# Substitutions in a nanobody against a Streptomyces toxin domain

The target is a polymorphic toxin type 24 domain-containing protein from Streptomyces.

Target sequence: MPWCGIDLSSATPHSGRFPNSAKPNEVLVRGKHDGSVTAYAVYDDQGLPIKRVDVDPDSKPHGGVPAPHVLETTRNVNPKTGQTFLTWKKMPRPARPDELPQ

Starting nanobody, numbered sequentially rather than by an antibody scheme: QVQLQESGGGLVQAGGSLRLSCAASGTDIRNYNAGWYRQAPGKERELVASIFTSGVTLYADSVKGRFTISRDNAKNTVYLQMNSLKPEDTAVYYCAVREKSRYYSKTRADYWGQGTQVTVSS

Predicted complex (target, then binder):
């Protein structure tokens, strides 16, 4: 029988702030000294961040939304230059069960 | 060693309620995702409800609104409250736990109870 949630066994351990870019399709994972996962970040096929999932229920709420919650990016285009850039949404959402670590 | 003991099964008339308990020993269930599964004769075992270490829950569509999974960390016990029972809920119910992910480990232990029979008569 399959277990619900995301399998982080192939995710790359990371210390500190998640970077603004990583290897294509990378998943970075961060945790406490005891090895428990507190957050992970998902990067797209160009190495740009898609989302950060804060999974530790003891984390401070963000925008009034308690953990587990998800901070996501949006893609924006500068209308004068045509350049695409990413902005983190200010309001997180609750994490879905399939986004929680197995 | 981790051991799981289910209780609370039995025979009940349709429309009735039962509360299943899964008492854990040998570990602290706060470190585990937990689930209830069921298997009816001639059918595959299916997930009924899950509760993550965070407290987030998930239910099979067939039981949403009728069943509630919960956890009492002080009693080291996982519960399944089953309301509005139907004959198709008849099955052996199993409690299972899996260690929460650790960011530096690819291996996690699973433990299963031996099951408790629930029979819902029409």
């Amino acid at each position: 029988m399959p277990w619900c949630g995301i399998d982080l066994s192939s995710a790359t351990p990371h210390s500190g702030r998640f970077p603004n870019s990583a290897k294509p399709n990378e998943v970075l994972v961060r945790g406490k000294h005891d090895g428990s996962v507190t957050a992970y970040a998902v990067y797209d096929d160009q190495g740009l961040p898609i989302k950060r999932v804060d999974v530790d229920p003891d984390s401070k709420p963000h925008g009034g939304v308690p953990a587990p919650h998800v901070l996501e990016t949006t893609r924006n285009v500068n209308p004068k230059t045509g350049q695409t850039f990413l902005t983190w949404k200010k309001m997180p959402r609750p994490a879905r069960p399939d986004e929680l670590p197995q | 060693q981790v051991q799981l003991q289910e209780s609370g099964g039995g025979l009940v008339q349709a429309g009735g309620s039962l509360r299943l308990s899964c008492a854990a020993s040998g570990t602290d269930i706060r470190n585990y995702n937990a689930g209830w599964y069921r298997q009816a004769p001639g059918k595959e075992r299916e997930l009924v409800a899950s509760i993550f270490t965070s407290g987030v829950t998930l239910y099979a569509d067939s039981v949403k609104g009728r069943f509630t999974i919960s956890r009492d960390n002080a009693k080291n016990t996982v519960y399944l409250q089953m309301n509005s029972l139907k004959p198709e809920d008849t099955a052996v119910y199993y409690c299972a736990v899996r260690e929460k992910s650790r960011y530096y480990s690819k291996t996690r232990a699973d433990y299963w109870g031996q099951g408790t029979q629930v029979t819902v008569s029409s």

All structures and binding changes here come from a computer model's assessment of each mutant's interface, not from measurement.

## CDR3 and the target's chain ends

The first mutant carries Arg98Ser, Ser101Gly and Tyr104Phe in the nanobody's CDR3, and the predicted effect on affinity is detrimental. In the starting design, Arg98 packs on target Trp3, Ser101 hydrogen-bonds to the backbone of the target's terminal Gln102, and Tyr104 rests on target Gly35. The mutant cannot be placed reliably, so its own contacts are unknown. The starting design remains the current lead.

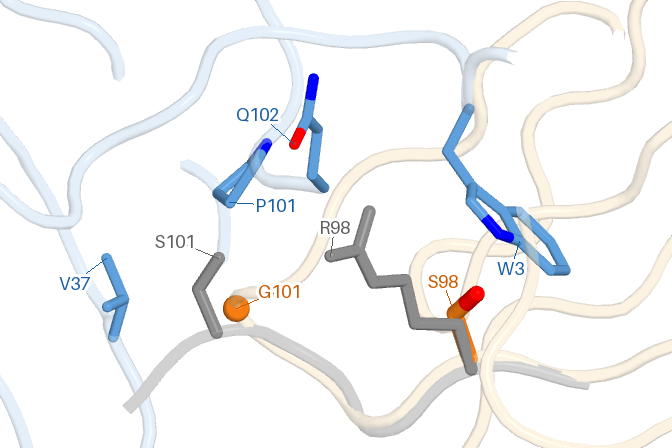
Ser101Gly and Arg98Ser overlaid on the lead's pose near target Trp3 and Gln102, with old side chains gray, new ones orange and target residues blue. Throughout, dashed lines are the polar contacts of just the one model drawn; the text follows the consensus of the predictions, so the two can differ.

If we introduce Ala96Ser, Arg98Ser and Tyr103Thr, the model predicts looser binding. In the current lead, Ala96 and Arg98 both lie against target Trp3, while Tyr103 covers target Pro13, Val29, Gly31 and Gly35 and pairs its backbone with that of Gly35. No dependable pose emerges. Small polar side chains may offer too little packing surface at these sites.

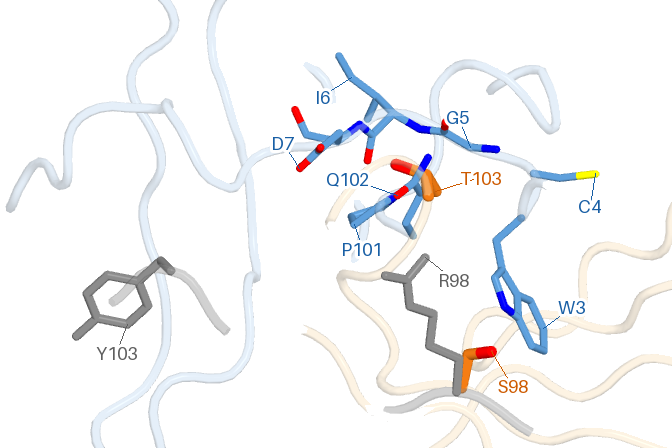
Tyr103Thr and Arg98Ser superposed on the lead's pose, with target Trp3 to Asp7, Pro101 and Gln102.

Predicted affinity for the Ser54Lys, Leu58Phe and Arg98Leu mutant goes down. The first two positions belong to CDR2, where Ser54 meets target Pro68 and Leu58 meets target Cys4 and Pro97. Both side chains grow, while the neighbor of target Trp3 loses its charge. With the binding mode now uncertain, these effects cannot be separated.

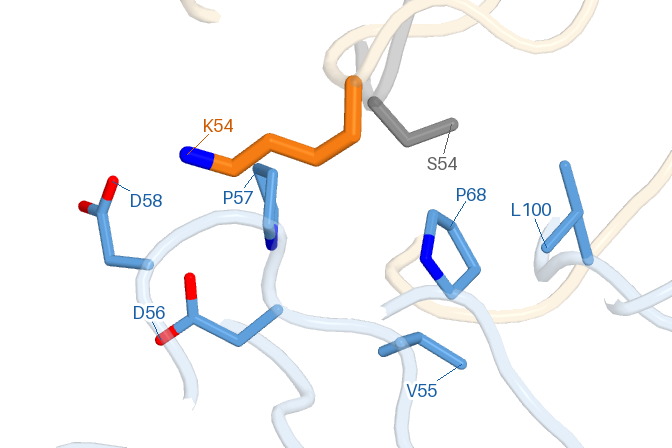
Ser54Lys set onto the lead's pose near target Pro57, Pro68 and Leu100.

Here Gly35Ser, Ser54Asp and Arg98Gln lower the modelled binding. The nanobody's Gly35, in CDR1, only grazes target Trp3. Aspartate brings a charge to the position facing target Pro68, and glutamine removes one beside Trp3. The model finds no convincing arrangement for the pair of proteins, which leaves the cause open.

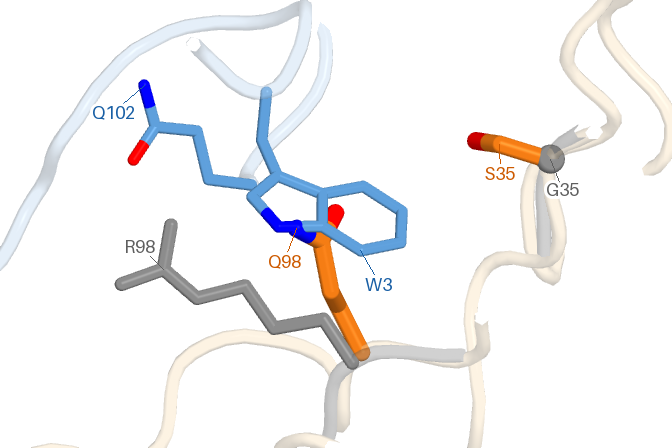
Arg98Gln and Gly35Ser overlaid on the lead's pose beside target Trp3 and Gln102.

The mutant with Ala34Gly, Arg98His and Ser101Asp is predicted to bind less avidly than the current lead. Ala34, in CDR1, sits at the edge of target Trp3. An aspartate at 101 could be repelled by the terminal carboxylate of target Gln102, though there is no reliable pose to confirm it. Every mutant so far replaces Arg98, but always alongside other substitutions, so none shows that arginine is required.

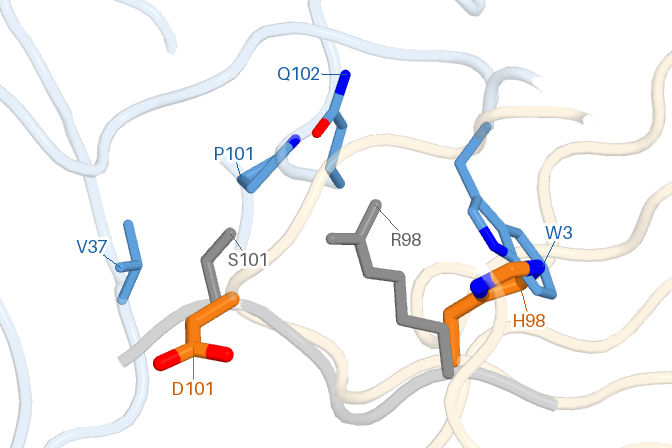
Ser101Asp and Arg98His superposed on the lead's pose near target Trp3, Val37 and Gln102.

## CDR2 and the surface around target Pro97

Relative to the current lead, Phe52Leu, Val56Ile and Ser101Val make the predicted interaction weaker. Phe52 spreads over target Cys4, Gly5, Pro97 and Leu100, and Val56 adjoins it on target Pro68, Pro97 and Leu100. Leucine may cover this surface less well than a flat ring does. However, the mutant has no trustworthy pose, and the other substitutions could equally be responsible.

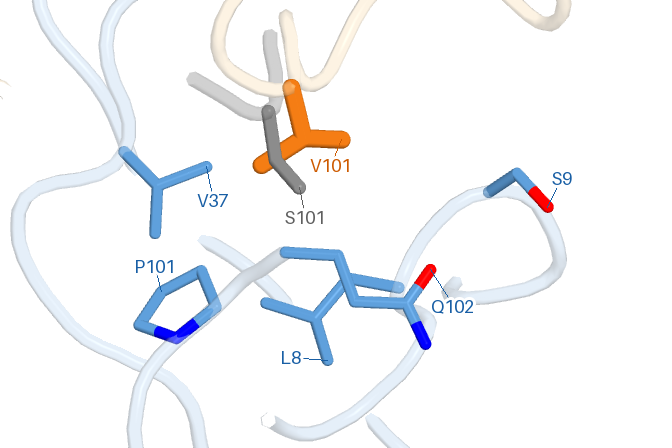
Ser101Val with target Leu8, Val37 and Gln102.

The next mutant carries Leu58Phe alone, and the expected effect on affinity is strongly beneficial. Phenylalanine touches the same target residues as leucine, Cys4 and Pro97, but its broader face probably fits them better, since aromatic rings pack well on proline and sulfur. Elsewhere, nanobody Asn33 and Tyr37 gain hydrogen bonds to the target backbone at Gln102 and Pro2, respectively, and Leu47 reaches target Cys4. Arg108 gives up its hydrogen bond to target Gln102.

This mutant becomes the current lead. The same substitution was present in the third mutant, which shows how a combination can conceal a useful change.

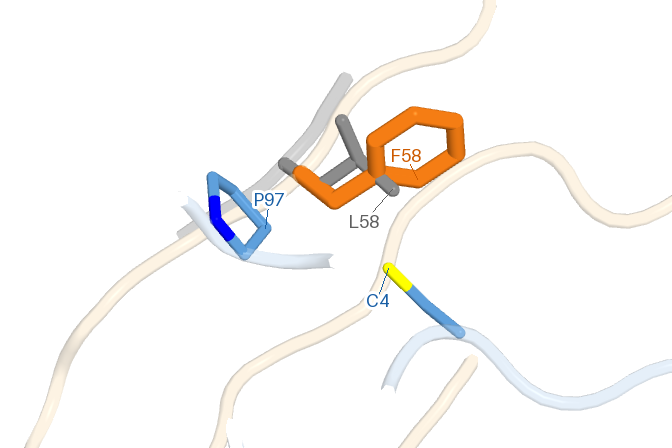
Leu58Phe beside target Cys4 and Pro97.

## CDR3 along the target's loops and strand

If we introduce Lys100Arg, we can expect steady binding. Both side chains merely brush target Ser36 and Gln102, so exchanging one long cation for another appears to matter little at this peripheral site. The current lead keeps its lysine.

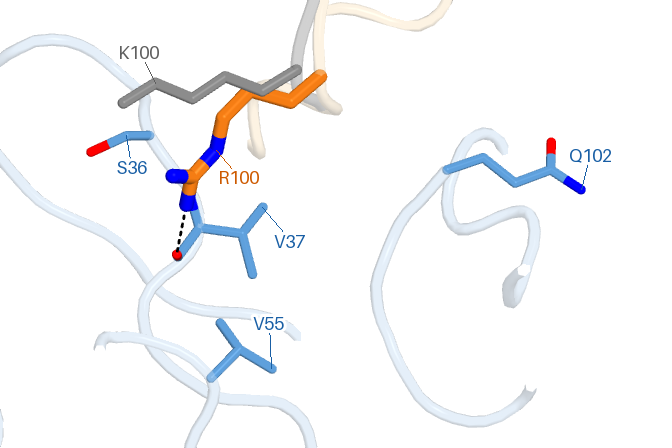
Lys100Arg near target Ser36, Val37 and Gln102.

Predicted affinity for the Asn33Arg, Ser101Phe and Tyr103Asp mutant falls steeply. In the current lead, Asn33 hydrogen-bonds to the backbone of target Pro101 and Gln102, and Ser101 also binds the Gln102 backbone. Tyr103 covers target Pro13, Gly35 and the Val29 to Gly31 strand. The mutant yields no credible pose. Added bulk may crowd the target's tail, and a carboxylate seems ill suited to the largely nonpolar site of Tyr103.

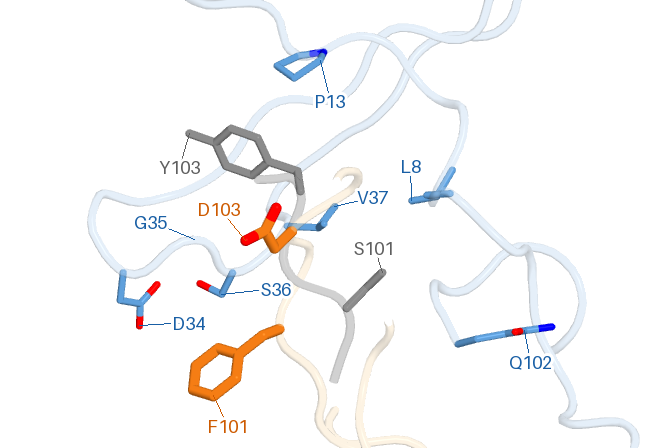
Tyr103Asp and Ser101Phe set onto the lead's pose near target Pro13, Gly35 and Gln102.

Here Ala34Met, Phe58Trp and Tyr103Phe sharply lower the computed binding. Methionine enlarges a residue on the fringe of target Trp3, tryptophan enlarges the ring on target Cys4 and Pro97, and position 103 loses only its hydroxyl. Overfilling is a plausible explanation, but the model cannot settle on a complex in which to check it.

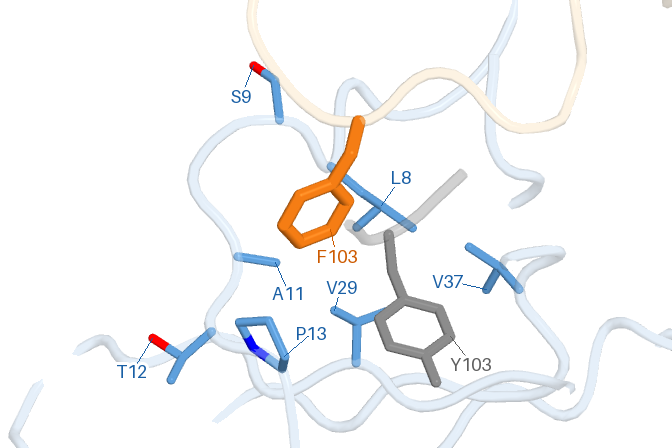
Tyr103Phe overlaid on the lead's pose near target Pro13, Val29 and Val37.

The mutant with Arg98Lys, Tyr103Leu and Asp110Glu is expected to bind more avidly than the current lead. Asp110 had only marginal contact with target Trp3, whereas the longer glutamate both hydrogen-bonds to it and packs against it. Lys98 stays on Trp3 but drops arginine's contacts with target Gln102. Leu103 lets go of target Pro13 while keeping the strand contacts and the backbone bond to target Gly35, so this site does not need a ring.

Nanobody Tyr37 also gains contact with target Trp3, and Arg108 recovers its bond to target Gln102, while Asn33 loses its bonds to the target's tail. Better enclosure of Trp3 may explain the gain, although no substitution can be credited individually. All three pass into the new current lead.

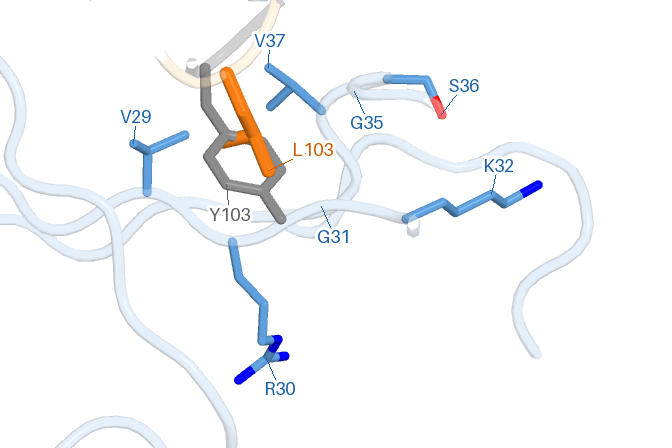
Tyr103Leu beside target Val29, Arg30, Gly31 and Gly35.

Relative to the current lead, Ser50Trp, Lys98Val and Ser101Gln make the modelled interaction neither stronger nor weaker. In CDR2, Ser50 scarcely reaches target Cys4, whereas tryptophan packs on both Trp3 and Cys4. Val98 still touches Trp3, so that contact needs no positive charge. Gln101 retains the backbone pairing with target Gln102 and adds hydrogen bonds to target Asp7 and the Leu8 backbone. Meanwhile, Glu110 loses its bond to Trp3. The gains and losses may cancel, and the substitutions are not kept.

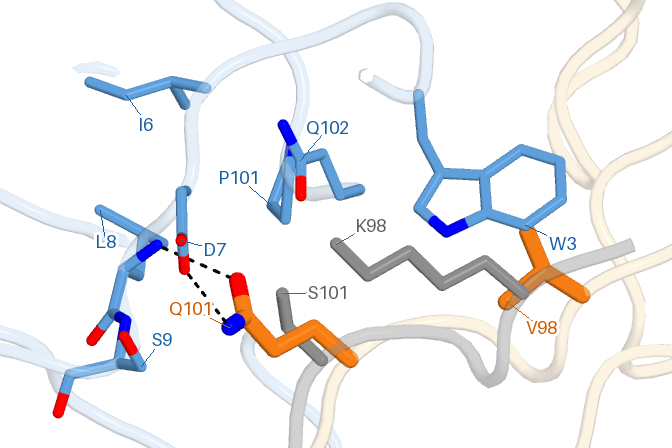
Ser101Gln and Lys98Val with target Trp3, Asp7, Leu8 and Gln102.

## CDR2 and CDR3 around the target's tail

For Phe52Tyr alone, the predicted effect on affinity is severely detrimental. Tyrosine forms a hydrogen bond to the backbone of target Cys4 and touches target Gln102, but abandons phenylalanine's packing on target Gly5, Pro97 and Leu100. Val56 also leaves target Pro97, and Glu110 leaves target Trp3. Accommodating the hydroxyl probably displaces the ring from its nonpolar seat. Neither the new bond nor a new salt bridge from Arg108 to target Asp7 compensates.

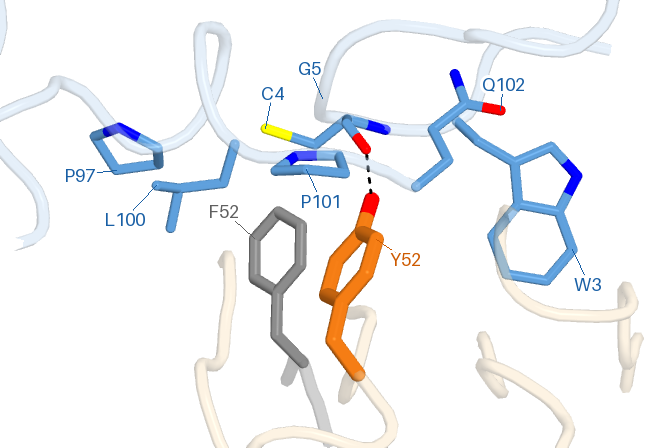
Phe52Tyr among target Cys4, Gly5, Pro97 and Leu100.

If we introduce Ser101Thr, the model expects binding to hold steady. Threonine preserves serine's hydrogen bonds to the backbone of target Gln102 and adds packing on target Val37, while nanobody Arg102 slips off target Gly35. There is evidently room for a methyl group but no clear reward, and serine stays.

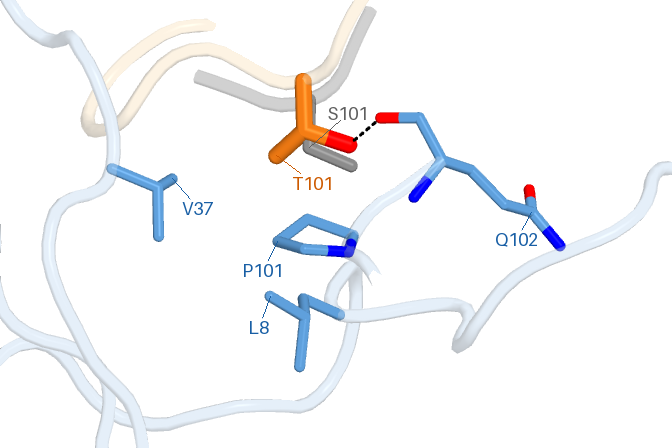
Ser101Thr near target Leu8, Val37 and Gln102.

Predicted affinity for the Val97Pro, Tyr104Gly and Ser105Leu mutant drops a long way. Val97 hardly touches target Trp3, Tyr104 now rests on target Pro13, and Ser105 has no consistent partner. No reliable pose survives. Proline removes a backbone hydrogen-bond donor at the base of CDR3, and glycine removes a ring while adding flexibility, so the loop may lose its shape.

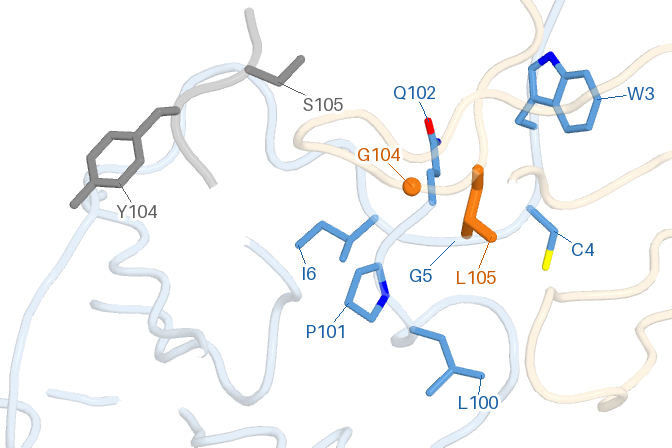
Tyr104Gly and Ser105Leu superposed on the lead's pose, with target Trp3 to Ile6 and Leu100 to Gln102.

Here Ala34Leu, Ser50Pro and Arg102Gln greatly lower the predicted binding. Leu34 remains at the margin of target Trp3, and Pro50 gains packing on target Cys4. However, Phe58 loses Cys4, and Val56 loses target Pro97. Nanobody Arg102 had hydrogen-bonded to the backbone of target Asp34 and packed on target Gly35, whereas the shorter glutamine only skims that loop. Either the disturbed CDR2 packing or the loosened loop contact could account for the decline.

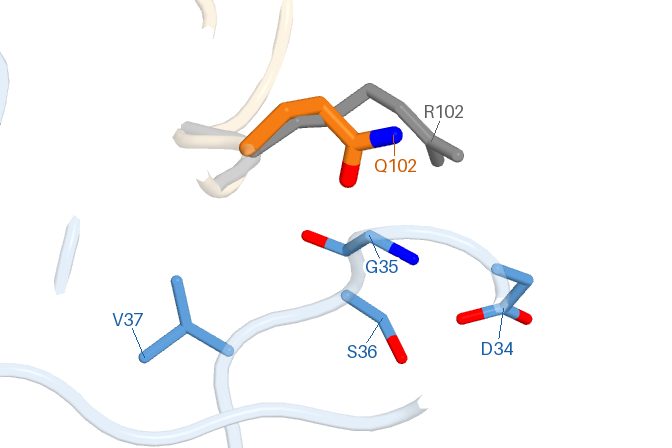
Arg102Gln beside the target loop from Asp34 to Val37.

The mutant with Val56Ile, Thr57Pro and Val97Ile is predicted to bind more avidly than the current lead. Ile56 keeps target Leu100 but loses target Pro97. The nanobody's Pro57 and Ile97, like their predecessors, only brush target Pro97 and Trp3, respectively. Glu110 loses its packing on Trp3. The contacts therefore do not explain the gain, which might come from a stiffer CDR2 or better internal packing. This mutant becomes the current lead.

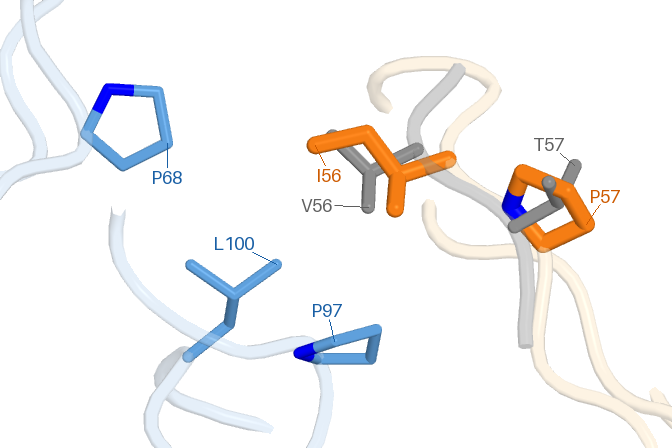
Val56Ile and Thr57Pro near target Pro68, Pro97 and Leu100.

Relative to the current lead, Ser101Ala, Arg102Lys and Arg108Lys make the computed interaction weaker. Lys102 reproduces arginine's contacts with target Asp34 and Gly35. Ala101 keeps the backbone pairing with target Gln102 but lacks serine's side-chain bond. Arg108 had formed a salt bridge with target Asp7 while hydrogen-bonding to target Gln102 and packing on it, and lysine makes only glancing contact with either. These polar losses probably explain the result, and the substitutions are dropped.

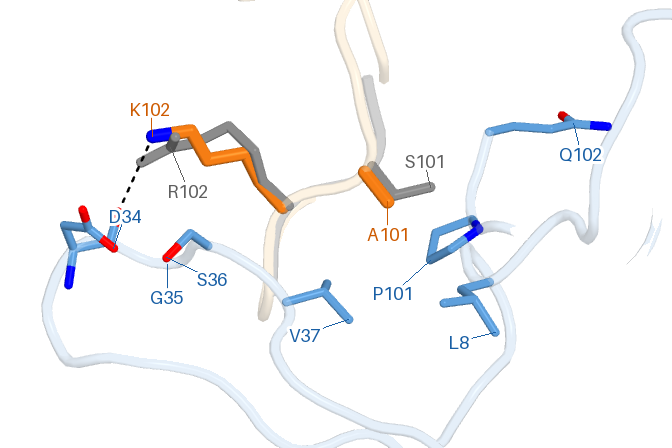
Ser101Ala and Arg102Lys with target Asp34, Gly35 and Gln102.

## The interface as a whole

The best design overall carries Val56Ile, Thr57Pro, Leu58Phe, Val97Ile, Arg98Lys, Tyr103Leu and Asp110Glu. Its interface is modelled with confidence, and it is predicted to bind far better than the starting nanobody.

Final sequence: QVQLQESGGGLVQAGGSLRLSCAASGTDIRNYNAGWYRQAPGKERELVASIFTSGIPFYADSVKGRFTISRDNAKNTVYLQMNSLKPEDTAVYYCAIKEKSRLYSKTRAEYWGQGTQVTVSS

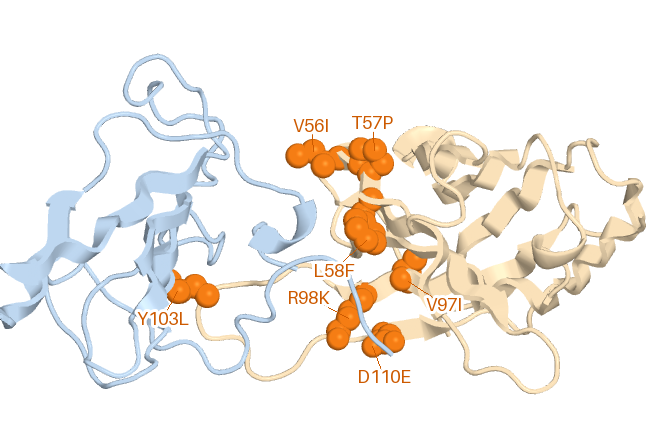
The final complex, with the target pale blue, the nanobody pale orange and the side chains that differ from the start as orange spheres.

The predictions favor nonpolar coverage of target Cys4, Gly5, Pro97 and Leu100 by nanobody Phe52, Ile56 and Phe58. The two phenylalanines have the clearest support, because each position was varied alone. The model also favors enclosing target Trp3 with nanobody Asn33, Tyr37, Ala96 and Lys98, with Glu110 supplying a hydrogen bond. Framework residues Tyr37, Arg45 and Trp112 cover target Met1.

In CDR3, the favored arrangement has a small hydroxyl residue at 101 bonded to target Gln102, and a long cation at 102 reaching the backbone of target Asp34. It places a hydrophobic residue at 103 on the target's Val29 to Gly31 strand, tyrosine at 104 on target Pro13, and arginine at 108 between target Asp7 and Gln102.

The predictions argue most clearly against adding a hydroxyl to the ring at 52. Less certainly, since the evidence comes from combined substitutions, they disfavor small polar residues at 103, extra bulk at 34, and proline at 50 or 97. New hydrogen bonds bring no predicted advantage in these mutants when they cost existing nonpolar packing.